The starting design was an 89-residue minibinder with four helices and a short strand, set against a Phd/YefM family antitoxin from a type II toxin-antitoxin system of Gammaproteobacteria. All structures and binding outcomes here came from computation, and none was measured.

The target sequence: MQTVNSVDAKNSFGKVVMKAQSEPVCISKNGQAVAVMMSMDEYESIQSLREQLLHQRLDKALDDVQAGRVRDGLEVHEDMRKKYFNGQV

The starting design: MKYTRQQIKDKLEGLLADYAPIEGNVPDGSLEEIMEYLIDELGVEDKDVLEEIFEMIFEKLDVEDKEEKFERIHDLAEEIADIVEEALQ

Co-folded model of the target and the binder:
């Protein structure tokens, strides 16, 4: 990943945008990484992976139910209400 | 605040996916993990706020259609993040 300081990024913005189309560009300020510029294609790919991982977590919940690693939801709600709210409303 | 709104939303999406009820059953410990995040990591202290969030989670995720459940996870995470952000300001 290439690094460009904020002054150079400002002065050559169009060039930095074009570089970001092929690989992410790190923007630094005072020697510290503060931002990343990336293509919309790269951004969308990352979001798609996030959604895939979230689907996998939901699928794992289904596997837990099928394997019997579960509790009755009404019972859990009642127990948690007692634990955190003393059974009071 | 220690976390950005987006970081809170992203974390909640994962925890809600772990919890999401299937035929009235939930994975063991999943709802408690959500409450521990709100209390211990985010520092939400107002019991009325915590109870509001707790009831929203119970009420809104008990749907059988997987795609509708996924959409509700996103919407609920955003709504809870808004509530938390306001409570902690």
């Amino acid at each position: 990943m290439q690094t460009v300081n904020s002054v150079d990024a400002k002065n050559s913005f169009g060039k930095v945008v074009m570089k970001a189309q092929s690989e992410p560009v790190c923007i630094s300020k005072n020697g510290q990484a503060v931002a990343v510029m990336m293509s919309m294609d790269e951004y969308e790919s990352i979001q798609s992976l996030r959604e895939q991982l979230l689907h996998q977590r939901l699928d794992k919940a289904l596997d837990d139910v099928q394997a019997g690693r579960v509790r009755d939801g009404l019972e859990v709600h009642e127990d948690m209400r007692k634990k955190y709210f003393n059974g009071q409303v | 605040m220690k976390y950005t709104r987006q970081q809170i939303k992203d974390k909640l999406e994962g925890l809600l996916a772990d919890y999401a009820p299937i035929e009235g059953n939930v994975p063991d410990g999943s709802l408690e993990e959500i409450m521990e995040y709100l209390i211990d990591e985010l520092g939400v202290e107002d019991k009325d706020v915590l109870e509001e969030i707790f009831e929203m989670i119970f009420e809104k995720l008990d749907v059988e259609d997987k795609e509708e459940k996924f959409e509700r996870i996103h919407d609920l995470a955003e709504e809870i993040a808004d509530i938390v952000e306001e409570a902690l300001q």

The binder's first and fourth helices lay against the target helix carrying R50, L54, R57 and L58. Its strand and flanking loops formed backbone hydrogen bonds with target R69, R71 and G73, while its second and third helices met the target's next helix around H77, M80 and F85. Each candidate was built from the best design so far, called the reference, and compared with it.

The first candidate, V26->Y + E32->L, was predicted to bind about as well as the start, which remained the reference. On the binder's strand, tyrosine kept valine's backbone bond to target R71 and its contacts with G73 and V76. In the second helix, the new leucine exchanged target M80 for K83 and Y84.

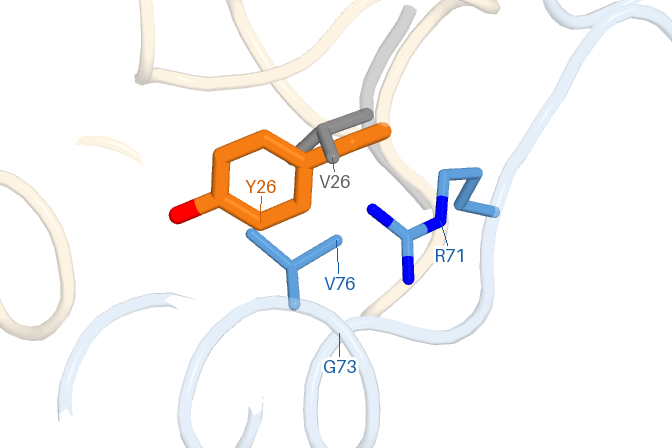
V26->Y near target R71, G73 and V76, with the old side chain gray, the new one orange and target residues blue. Each close-up shows one of several predicted models, with close polar atoms joined by dashes; the text counts only contacts that most of the models share.

F54->L + K69->Y was expected to help, and became the reference. The leucine, in the third helix, still reached target H77, M80, R81 and F85 despite being smaller. In the fourth helix, tyrosine replaced lysine against target L58. An aromatic ring may suit that nonpolar neighbor better, but the two mutations were not tested separately.

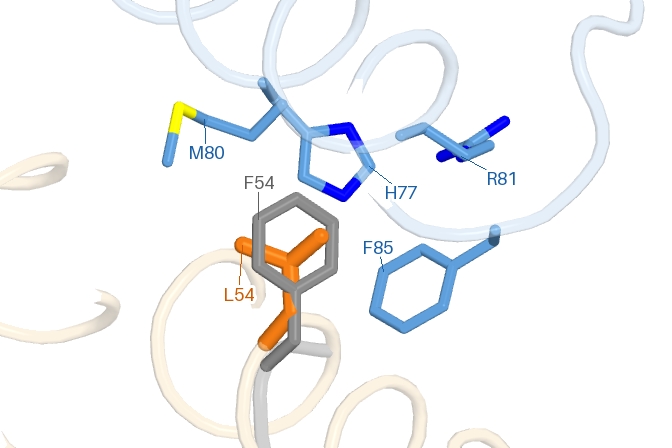
F54->L among target H77, M80, R81 and F85.

With L31->R + F70->V, predicted binding was far worse, and the pair was dropped. The model could not place this candidate reliably. Binder L31 had rested against target V76 and M80, and F70 had spanned E51, L54, H55 and L58. A charge on the first patch or a short side chain on the second could account for the loss.

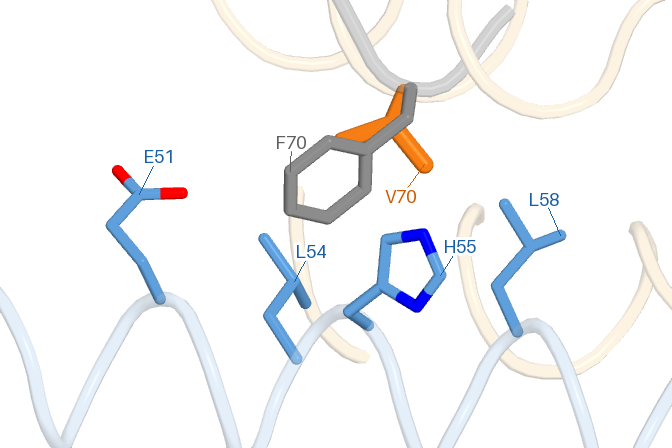
F70->V laid onto the reference's pose, beside target E51, L54, H55 and L58.

E13->D + A17->E was much less likely to bind, by the model, and was also discarded. No dependable pose emerged. In the reference's first helix, E13 touched target L54, and A17 nestled among L54, R57 and L58. Glutamate may have been too large and charged for alanine's place, although the shortening at 13 could have contributed.

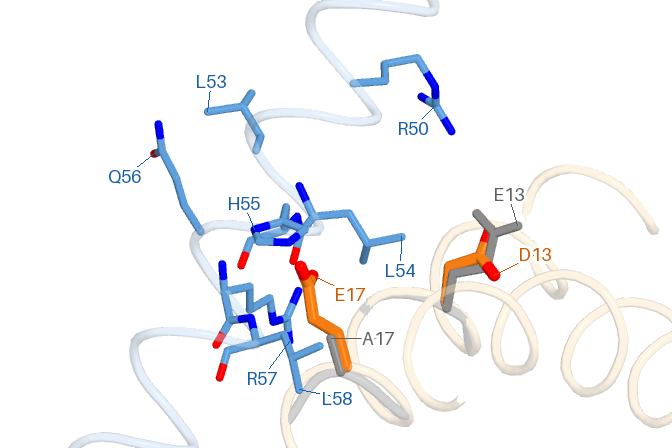
E13->D + A17->E laid onto the reference's pose, near target R50, L54, R57 and L58.

E13->W + F70->G was expected to hurt, so the reference stayed. Tryptophan kept the contact with target L54 and added R50. Glycine, however, only grazed L54 where phenylalanine had covered a broad patch. Uncovering that surface, and putting a flexible glycine into a helix, seemed the likelier cost.

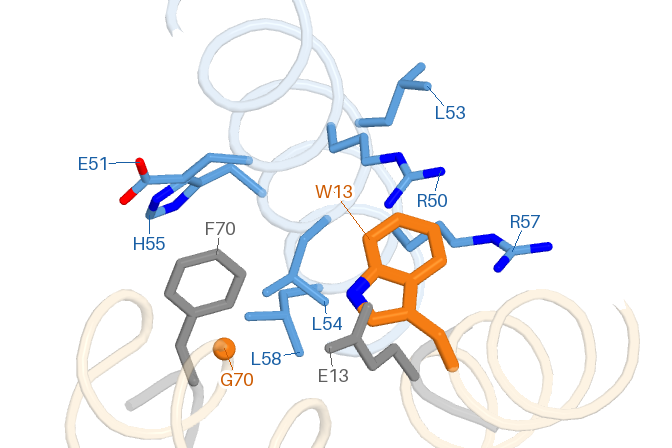
E13->W + F70->G around target R50, E51, L54, H55 and L58.

V26->Q + L61->Q left predicted binding about the same and was not kept. Q26 preserved the backbone bond to target R71 and the contact with V76, while Q61, in a loop, touched G73 as leucine had. Both positions apparently tolerated a polar side chain.

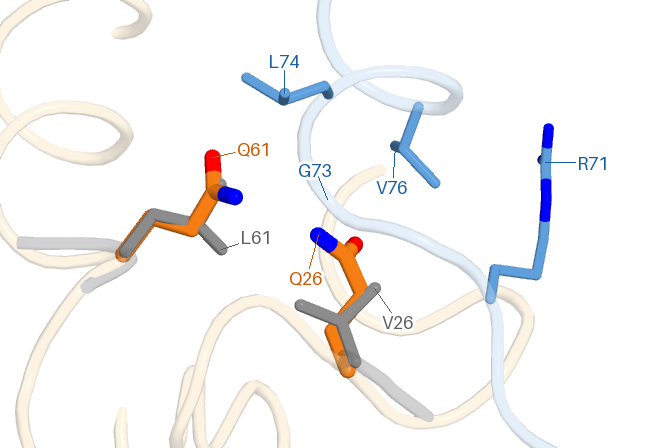
V26->Q + L61->Q near target R71, G73, L74 and V76.

The candidate G14->Y + V26->G was predicted to bind worse and was set aside. Y14, in the first helix, added contacts with target L53 and R57. G26 held its backbone bond to R71 but lost G73 and V76. Glycine may have loosened the strand, or the bulky tyrosine may have shifted its helix, since binder A17 also lost target L58.

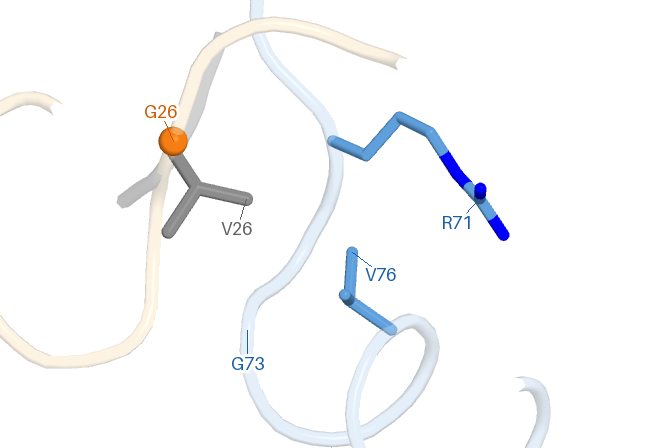
V26->G beside target R71, G73 and V76.

L54->N + K66->I was more likely to bind, by the model, and took over as the reference. Asparagine traded leucine's broad contact for hydrogen bonds with target H77, and binder Y19 and L31 now reached that histidine too. I66, in the fourth helix, gave up lysine's salt bridge to target D59 but stayed against L58 and L62. Polar partners for the histidine and a hydrocarbon for the leucines could each explain the gain.

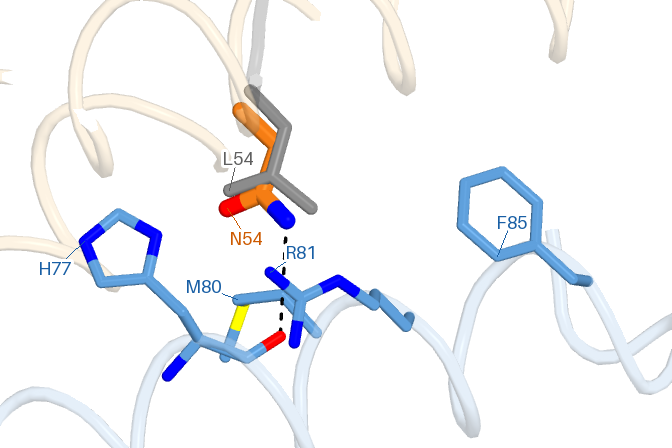
L54->N near target H77, M80, R81 and F85.

Predicted binding weakened with I22->F + L31->Q, which was not carried forward. F22, in the loop before the strand, touched target L62 and V65 as isoleucine had. Q31 kept V76 and M80 but lost H77, as did binder Y19. Together with the earlier arginine, this suggested that position 31 preferred a nonpolar residue, though neither was tested alone.

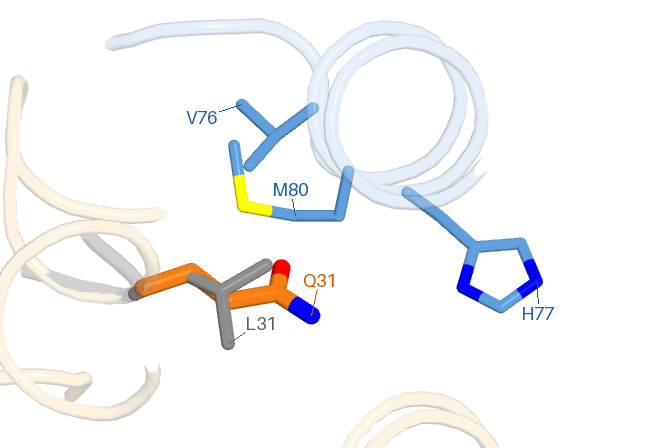
L31->Q beside target V76, H77 and M80.

I57->A + F58->Q was expected neither to help nor to hurt, and the reference stood. In the third helix, alanine nearly lost contact with target H77. Glutamine retained phenylalanine's neighbors, L74 and H77, and added a hydrogen bond to R81, which may have offset the lost bulk.

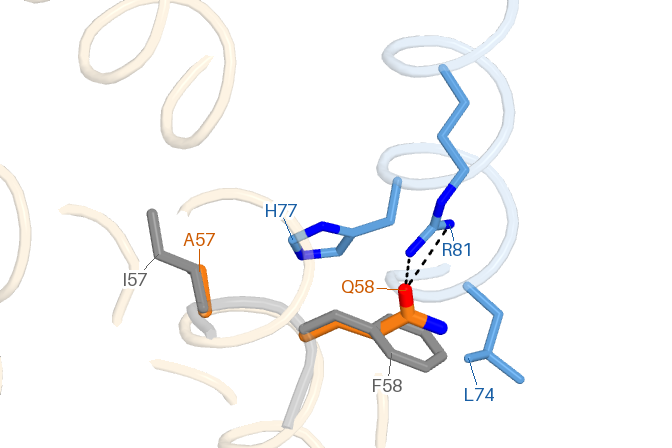
I57->A + F58->Q near target L74, H77 and R81.

G14->N + G24->A made no real difference to predicted binding and was left behind. N14 kept the backbone bond to target R57 and also leaned against that residue, while A24 kept the loop's bond to G73. Such main-chain bonds can survive a modest change of side chain.

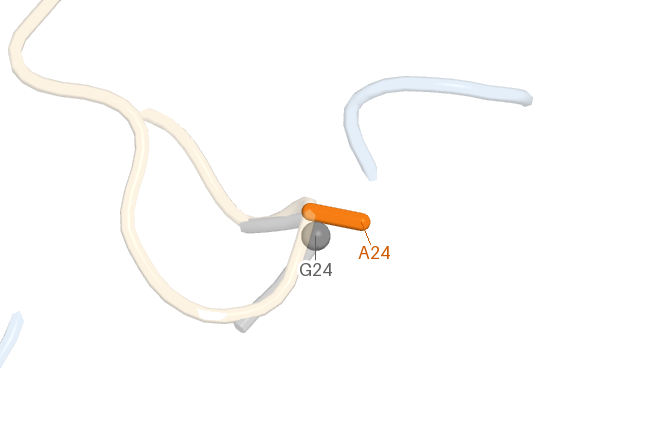
G24->A, with no target residue close enough to be drawn.

Y19->E + V26->M was expected to hurt badly and was rejected. Its placement was too uncertain to read contacts from. Y19, in the first helix, had lain against target H77 and hydrogen-bonded to it, while V26 had paired with R71 through its backbone. Because position 26 had already accepted tyrosine and glutamine, losing the ring at 19 was the likelier cause.

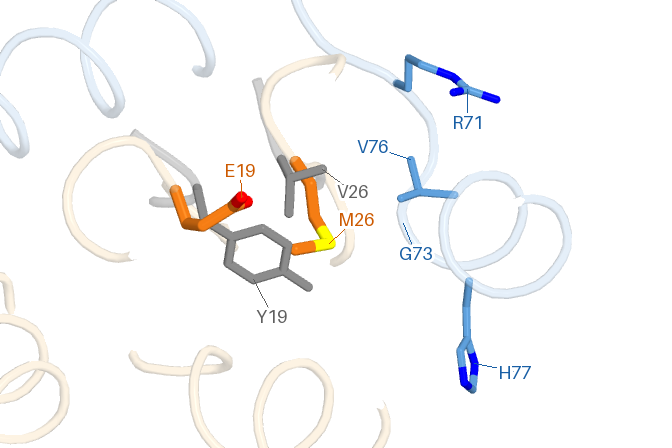
Y19->E + V26->M near target R71, G73, V76 and H77.

The model rated I57->M + F58->A about as likely to bind as the reference, which was retained. M57 only brushed target H77, and A58 kept H77 but lost L74, which binder L61 now reached. Again, the large ring at 58 appeared dispensable.

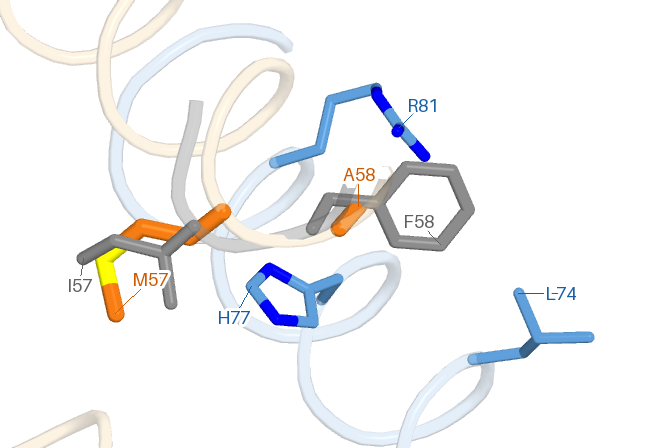
I57->M + F58->A beside target L74, H77 and R81.

D18->Q + L61->Y was predicted to bind less well and was dropped. In the first helix, neutral glutamine lost aspartate's salt bridge to target R57. Y61 added target L74 to its contact with G73, but the binder's fourth helix lost contacts with E51, H55 and L58. The missing charge pair was a plausible cause, as was a shift around the larger ring.

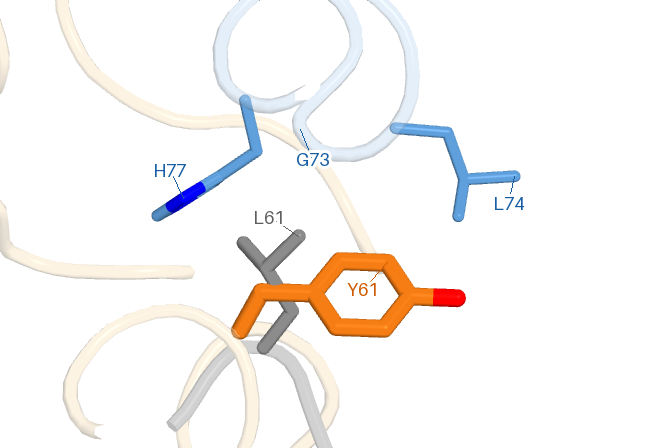
L61->Y near target G73, L74 and H77.

For E51->L + N54->V, the prediction was poorer binding, and the reference held. L51, in the third helix, touched target F85 as glutamate had. Valine also touched F85, but its side chain cannot hydrogen-bond, and binder positions 54, 19 and 31 all lost H77. That cluster probably mattered, although an earlier reference had managed with leucine at 54, which still reached the histidine.

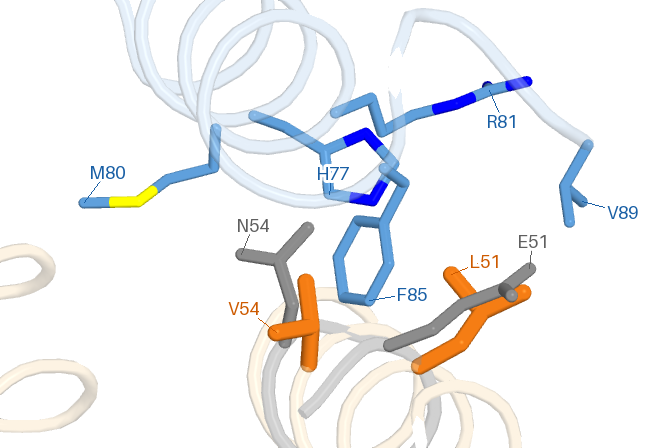
E51->L + N54->V near target H77, M80, R81 and F85.

G14->R + E55->W lowered the modelled likelihood of binding and was discarded. R14 kept the backbone bond to target R57 but brought a positive charge next to it. In the third helix, tryptophan removed a salt bridge to target R81 and hardly reached that residue. Both mutations plausibly made the binder a poorer electrostatic match for these arginines.

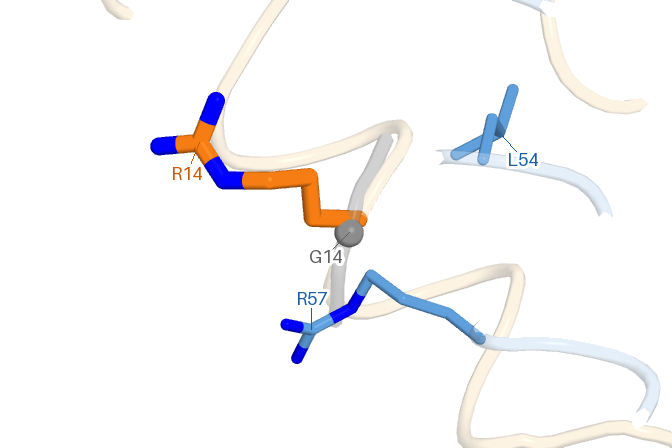
G14->R beside target L54 and R57.

D10->E + E51->M was predicted to bind much like the reference and was not adopted. The longer acid in the first helix preserved the salt bridge to target R50, and methionine lay against R81 as well as F85. Binder position 51 thus seemed able to do without its charge.

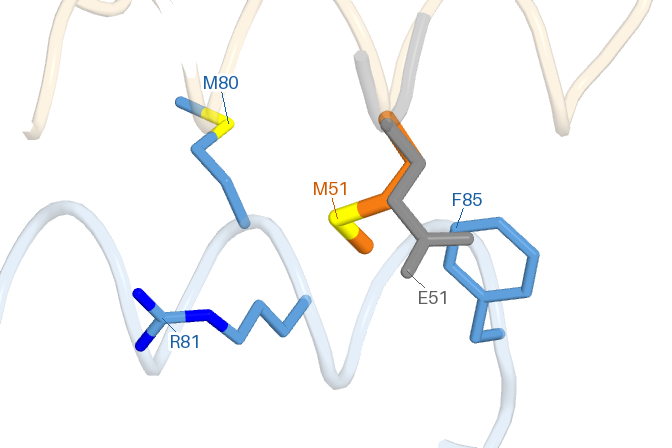
E51->M near target M80, R81 and F85.

I22->V + F70->L was predicted to bind better and became the reference. Valine kept target V65 and let go of L62. Leucine lost target E51 but still covered L54, H55 and L58, and binder I66 gained H55. Leucine may have fitted this patch more comfortably than a ring while retaining reach that valine and glycine lacked, though the contacts did not settle which mutation helped.

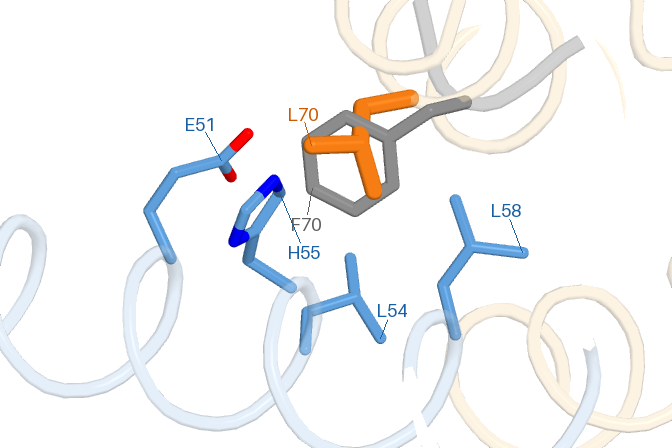
F70->L against target E51, L54, H55 and L58.

That design was the best overall. It carried I22->V + F54->N + K66->I + K69->Y + F70->L, had a confidently modelled interface, and was predicted to bind far better than the start.

The final sequence: MKYTRQQIKDKLEGLLADYAPVEGNVPDGSLEEIMEYLIDELGVEDKDVLEEINEMIFEKLDVEDIEEYLERIHDLAEEIADIVEEALQ

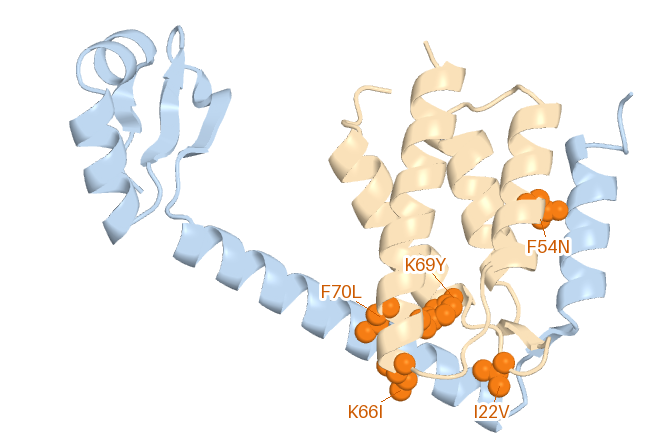
The final complex, with the target pale blue, the binder pale orange and the side chains that differ from the start as orange spheres.

Since mutations always came in pairs, the preferences at single positions remained inferences. The predictions favored nonpolar cover for the target's L54, L58 and L62, supplied by a small A17 and by I66, Y69 and L70 on the binder. Around target H77 they favored binder Y19 and N54 for hydrogen bonding, with a nonpolar L31 that also met V76 and M80. They were consistent with keeping acids at binder 10 and 18, opposite target R50 and R57, and with preserving the backbone pairing from binder 24 to 28. Binder positions 57 and 58 were forgiving, as was 26 for tyrosine or glutamine. What the predictions disfavored were designs with a charge at binder 17 or 19, a polar residue at 31, a bulky one at 14, glycine at 26, valine at 54, or a side chain at 70 too short to cover the target's leucines.